The target is an L,D-TPase catalytic domain-containing protein from Hyphomicrobiales.

Target sequence: MQVALKKKSCKKRTLIDSVIVRRLASTRARGVLCVGQHRFFCALGRAGISAFKREGDGATPLARMRCLGGFRSNFYHSFPRSVLPFRRIREQDGWCDASGDANYNRLVRLPYRKSAEKMQRKDGLYAIGLILDWNSTERKMARGSAIFMHLSRNNYAPTEGCIALTRRDMARLLPHISRRTKIVVLG

Starting minibinder: MNIEEIIEAAEKIKDDPEGQEIISEFIDNYRVISDNVGKMTEAEAEDEFQIAIDKYERDVNEFLERQAQ

Predicted complex (target, then binder):
């Protein structure tokens, strides 16, 4: 009797070891993100999944990746709990995608002398996102800039290589993701 | 969740903008799968439809729980 009364509420913040992403049969630019028995639709790169990802090819890399941290908009109310560090996106934040630049695949301050994607988007897709470690350590030229896991529109429009979830599914997933979680993209 | 349950859920949420978004997403997902069934085995199609239904059910249930608070 007292065992049931003393049982602590199991928090739903159980951290997961891995997340499996694979393509769906319906289209190459749609995938499913699997966590145990739970399955979430996601958008993938317009070219599908590629073992030979290059800058500009529109593909999501076939890779095992970890989360480095994330970013969020200033206006995200009720932000999901997370053990990851999240940086609030500022107007001057850019992500350098200029192959060959010293800051390739890194956050830079706008305006920037080389190509850089503005992080503060009008479409709200970066209201919450995870930075995956694709090409982040070696930053080999032309292998592609950062892969994010960010928000999708309800139609799961193809990305240029990022993985995208709806806001509701991202909110369900994020409390369970840590730096130790492996994001495994399979063919 | 069967077709009658899907419709009943839609009736409960249809008058709220978030509810309309949930319904629209489900219809769009179902349409994409339906449009591509010719490229899939029956098992693949059934699995994708079930993913769409499961997402719809989760979204509806979470919406209704928030509204009850």

All structures and binding effects described here were predicted by computation, and none was measured.

The first mutant, Glu25Ser in the binder's second helix, was predicted to bind far worse than the parent sequence. Glu25 had hydrogen-bonded to target Tyr156 and formed a salt bridge with target Arg168. The mutant could not be placed reliably on the target, but serine presumably lacked the reach and charge to keep both partners.

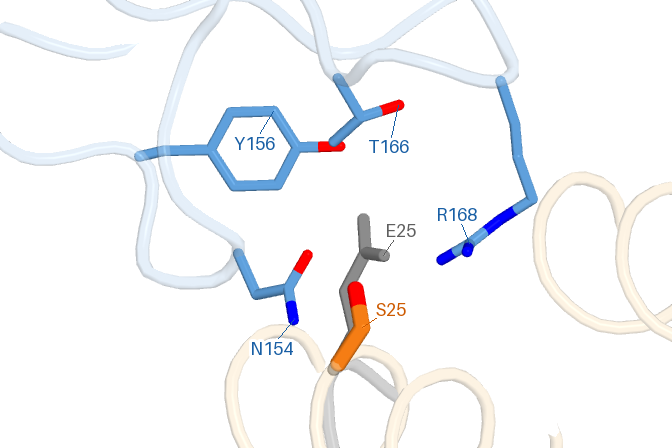
Glu25Ser overlaid on the parent pose near target Tyr156 and Arg168, with the old side chain gray, the new one orange and target residues blue. Here and below, any dashes link polar atoms that lie close in one sampled model; only those that persist from model to model count as bonds in the text.

With Glu21Asp, one turn earlier, binding was expected to stay about level. The shorter acid kept the salt bridge to target Arg168 and added a hydrogen bond to target Asn154. That bond brought no clear benefit, and Glu21 stayed.

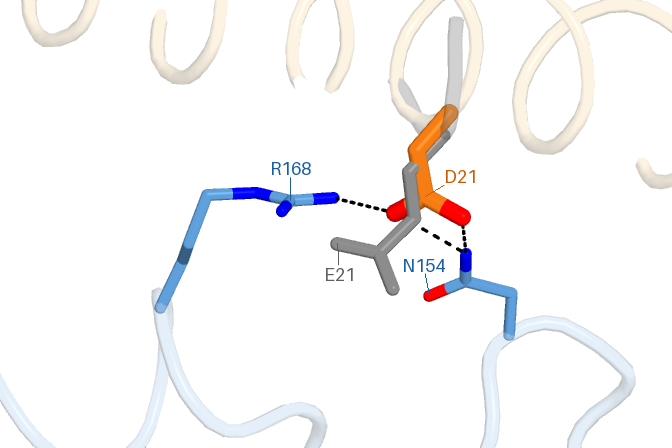
Glu21Asp beside target Asn154 and Arg168.

Ile51Gln, in the third helix, was predicted to leave the binder much less able to bind. Ile51 had rested against target Val32, Arg39 and Phe41. No dependable complex emerged, plausibly because a polar amide is costly to bury against a largely hydrophobic patch.

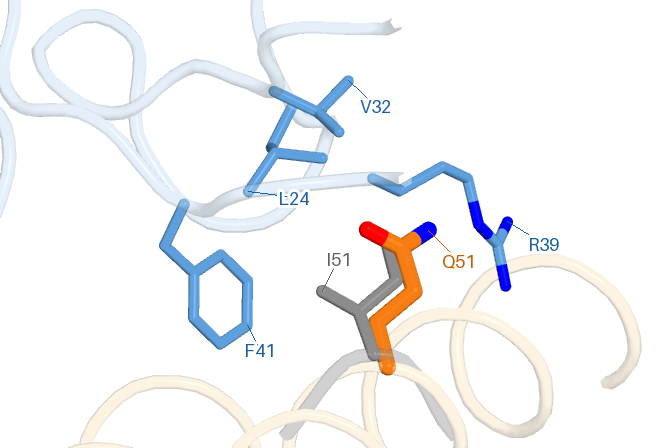
Ile51Gln overlaid on the parent pose near target Val32, Arg39 and Phe41.

By the model's reckoning, Glu25Gln was a far weaker binder than the parent sequence, and its placement was uncertain. Glutamine is about the size of glutamate and can still hydrogen-bond, so this pointed to the charge facing target Arg168 as the missing ingredient.

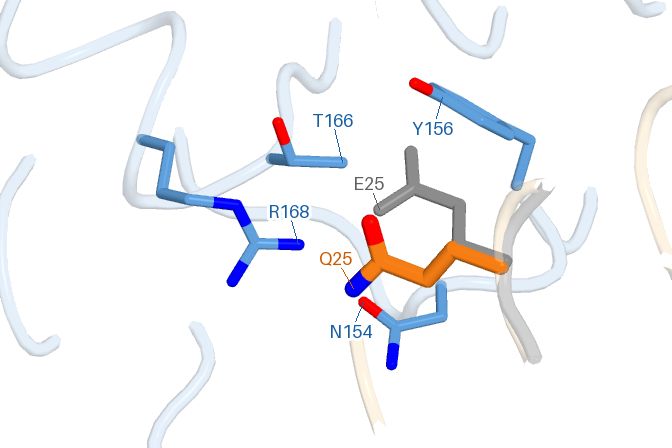
Glu25Gln overlaid on the parent pose near target Tyr156 and Arg168.

Glu48Arg, in the third helix, came out far worse in predicted binding. Glu48 had touched target Leu24 and hydrogen-bonded to the backbone of target Ala25 and Ser26, as well as to the Ser26 side chain. The mutant had no trustworthy pose. Arginine is a bulky hydrogen-bond donor and probably could not replace an acceptor against this loop.

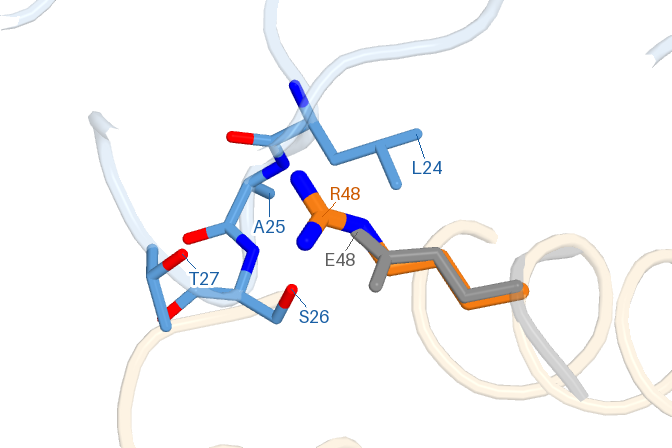
Glu48Arg overlaid on the parent pose near target Leu24, Ala25 and Ser26.

Once Asn29Asp was introduced in the second helix, binding was expected to fall sharply. Asn29 had hydrogen-bonded to target Arg30 while lying against target Phe41 and Tyr156. An acid might seem a good partner for arginine, but burying a charge beside those rings may have cost more than it gained. There was no reliable structure to check this against.

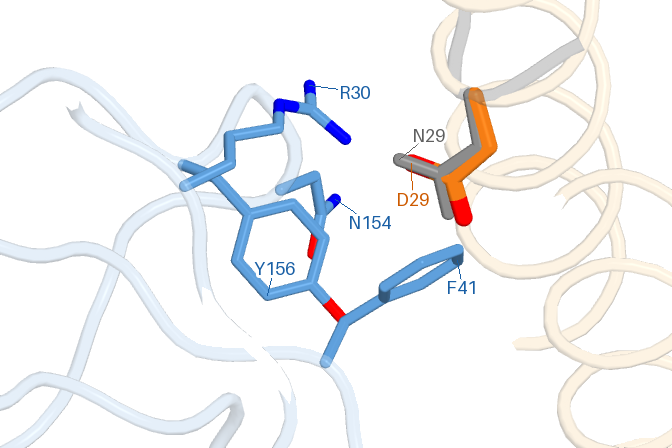
Asn29Asp overlaid on the parent pose near target Arg30, Phe41 and Tyr156.

The double mutant Met40Asn and Glu48Met was predicted to be less able to bind. In the binder's loop, Asn40 only grazed target Ala25 and Ser26, where methionine had packed. Met48 still met target Leu24 but lost glutamate's hydrogen bonds, and binder Val32, Asn36 and Glu44 also lost contacts. The hold on the target loop seemed to loosen, though the two mutations' effects could not be separated.

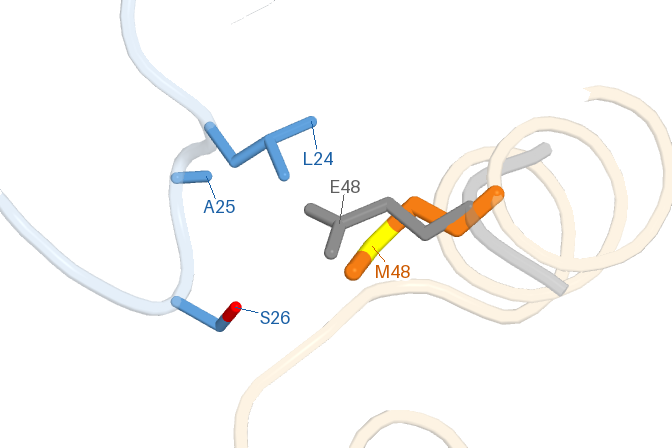
Glu48Met beside target Leu24, Ala25 and Ser26.

The model rated Asn36Tyr, in the second helix, about as good a binder as the parent sequence. Either side chain lay against target Ser26, while binder Val32 lost its packing with target Arg30 and binder Glu48 its packing with Ser26. The ring offered no net gain and was not kept.

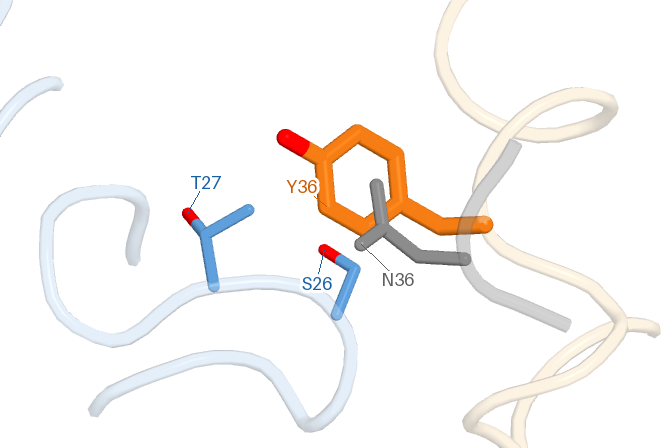
Asn36Tyr beside target Ser26 and Thr27.

For Glu25Leu, predicted binding was far worse, with no convincing bound arrangement. Leucine could supply neither the hydrogen bond to target Tyr156 nor the salt bridge to target Arg168. Small, polar and hydrophobic replacements had all fared badly, suggesting that this parent needed the carboxylate.

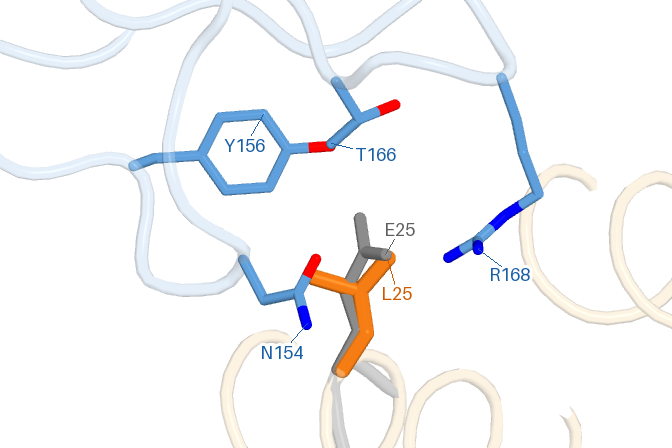
Glu25Leu overlaid on the parent pose near target Tyr156 and Arg168.

With Glu5Leu and Arg58Gln together, binding was expected to increase, and both entered the parent sequence. Position 5, in the first helix, had no steady target contact before or after. In the third helix, Arg58 had formed a salt bridge with target Asp169, hydrogen-bonded to the target Arg39 backbone and touched target Phe40, but it also pressed a positive charge against target Arg172. Gln58 gave up those first contacts and still touched Arg172. Relief of repulsion was a plausible explanation, although neither mutation was tested alone.

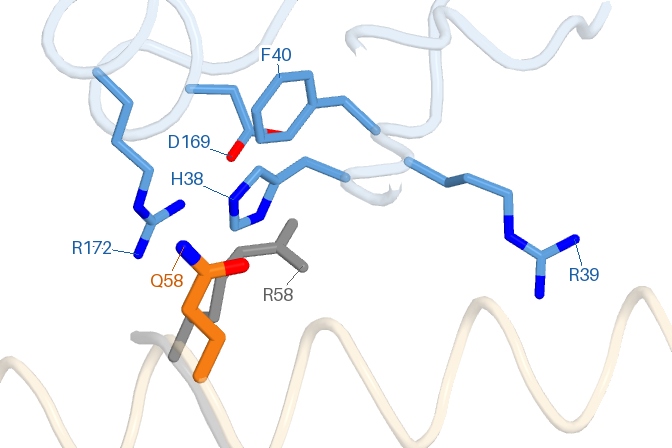
Arg58Gln among target Arg39, Phe40, Asp169 and Arg172.

Glu21Trp was predicted to leave this new parent much less able to bind. The salt bridge to target Arg168 was no longer possible, and the model found no settled pose. Since aspartate had been tolerated, lost charge, added bulk or both were likely causes.

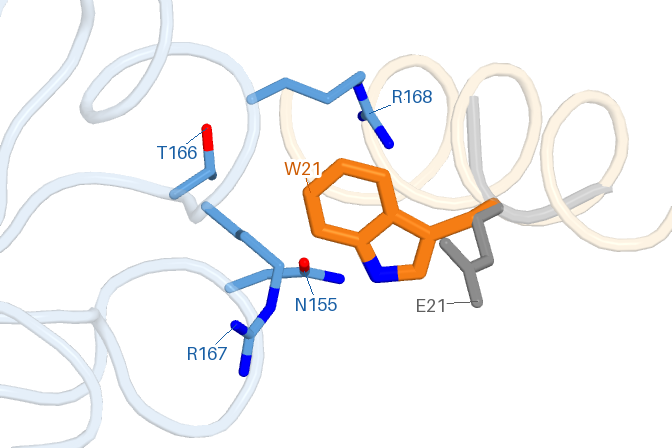
Glu21Trp overlaid on the parent pose near target Arg167 and Arg168.

By the model's estimate, Glu21Gln with Val32Leu was also a far weaker binder, and it could not be positioned with confidence. One mutation neutralized an acid facing target Arg168, and the other enlarged a second-helix residue that had leaned on target Arg30. This fitted a need for an acid at position 21, but the leucine could have contributed too.

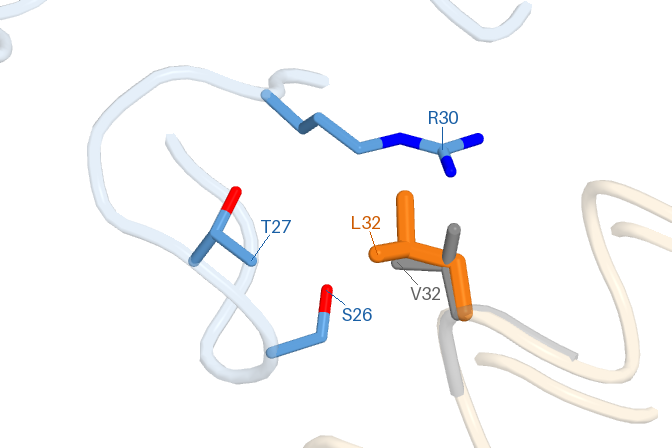
Binder Val32Leu overlaid on the parent pose near target Ser26, Thr27 and Arg30.

Glu48Asp beat the parent sequence in predicted binding and was carried forward. Aspartate kept the hydrogen bonds to target Ala25 and Ser26 and packed against Ala25 as well as Leu24. Elsewhere, binder Glu18 reached target Arg168 and binder Ile33 reached target Ser26, while target Arg39 traded contacts with binder Asp47 and Ile51 for one with Lys55. The shorter acid may have let the helices seat better while still holding the loop.

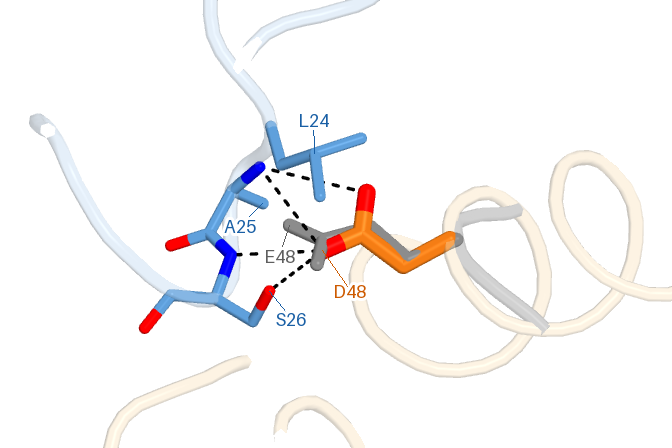
Glu48Asp near target Leu24, Ala25 and Ser26, with the old binder overlaid on the new pose.

Once Lys55Ile was added in the third helix, binding was expected to rise again, and it too joined the parent sequence. Lysine had lain across target Arg39, Phe40 and Phe41, forming a salt bridge with target Asp169 but sitting close to the positive Arg168. Isoleucine kept the packing without either charge interaction. A hydrophobic fit and less repulsion apparently outweighed the lost salt bridge.

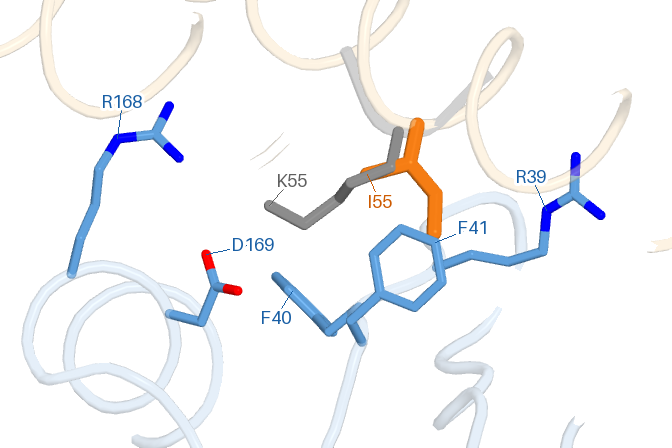
Lys55Ile among target Arg39, Phe40, Phe41, Arg168 and Asp169.

Ile22Ser, in the second helix, was predicted to leave the binder less able to bind. Packing against target Arg168 gave way to a hydrogen bond, which perhaps did not repay the lost nonpolar contact. Target Arg172 also gained a salt bridge with binder Glu18, along with a like-charged neighbor in binder Arg66.

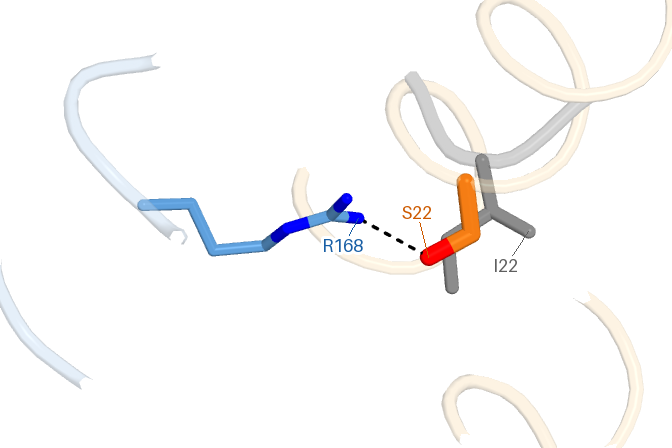
Ile22Ser beside target Arg168.

The model judged Asn36Asp a weaker binder than the parent sequence. Both side chains sat against target Ser26, so the contacts did not explain the drop. One possibility was the cost of partly burying a charge with no positive partner.

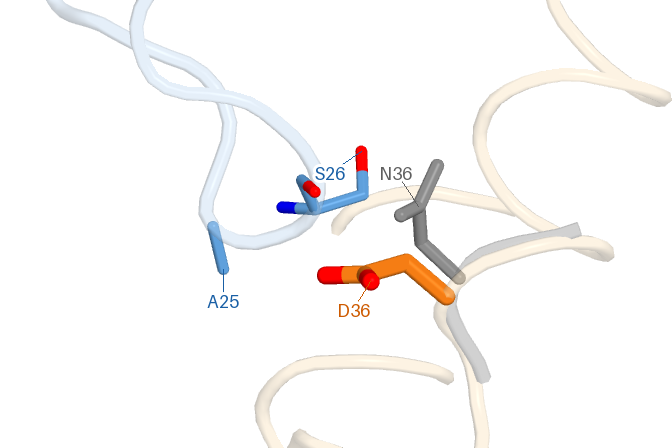
Asn36Asp beside target Ala25 and Ser26.

Glu44Gln, in the third helix, was roughly equivalent to the parent sequence in predicted binding and was not adopted. Both residues touched target Ala25, suggesting that charge mattered little there.

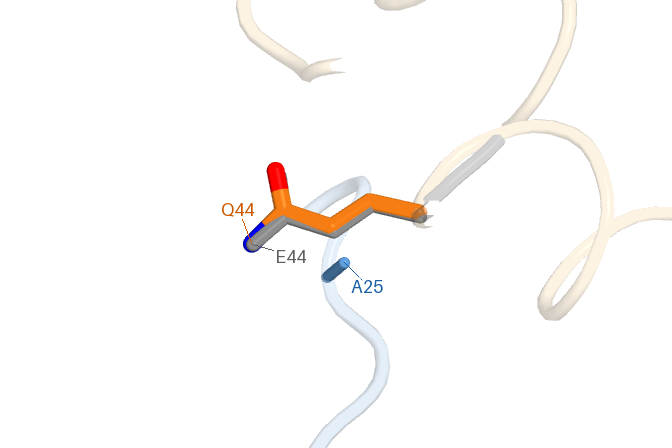
Glu44Gln beside target Ala25.

The best design combined Glu5Leu, Glu48Asp, Lys55Ile and Arg58Gln, and was predicted to bind far better than the starting minibinder.

Final sequence: MNIELIIEAAEKIKDDPEGQEIISEFIDNYRVISDNVGKMTEAEAEDDFQIAIDIYEQDVNEFLERQAQ

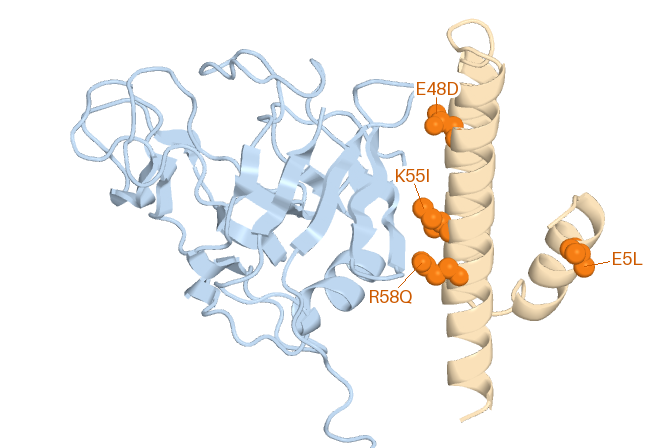
The final complex, with the target pale blue, the binder pale orange and side chains that differ from the start as orange spheres.

Overall, the predictions favored acids around target Arg168 and Arg172, where binder Glu18, Asp59 and Glu62 made salt bridges and Ile22 added nonpolar packing. They also favored keeping acids at binder positions 21 and 25, although in the final model Glu21 only packed against Arg168 and Glu25 showed no steady contact. Along target Arg39 to Phe41, they preferred hydrophobic side chains at binder positions 51 and 55 and a neutral amide at 29, and possibly at 58. The target loop from Leu24 to Ser26 was best served by a short acid at binder position 48, while position 44 tolerated glutamine and position 36 tolerated tyrosine.

The predictions argued against positive residues at binder positions 48 and 55, polar replacements for Ile22 or Ile51, and new acids at 29 or 36. Even on this arginine-rich surface, extra negative charge was not automatically favored.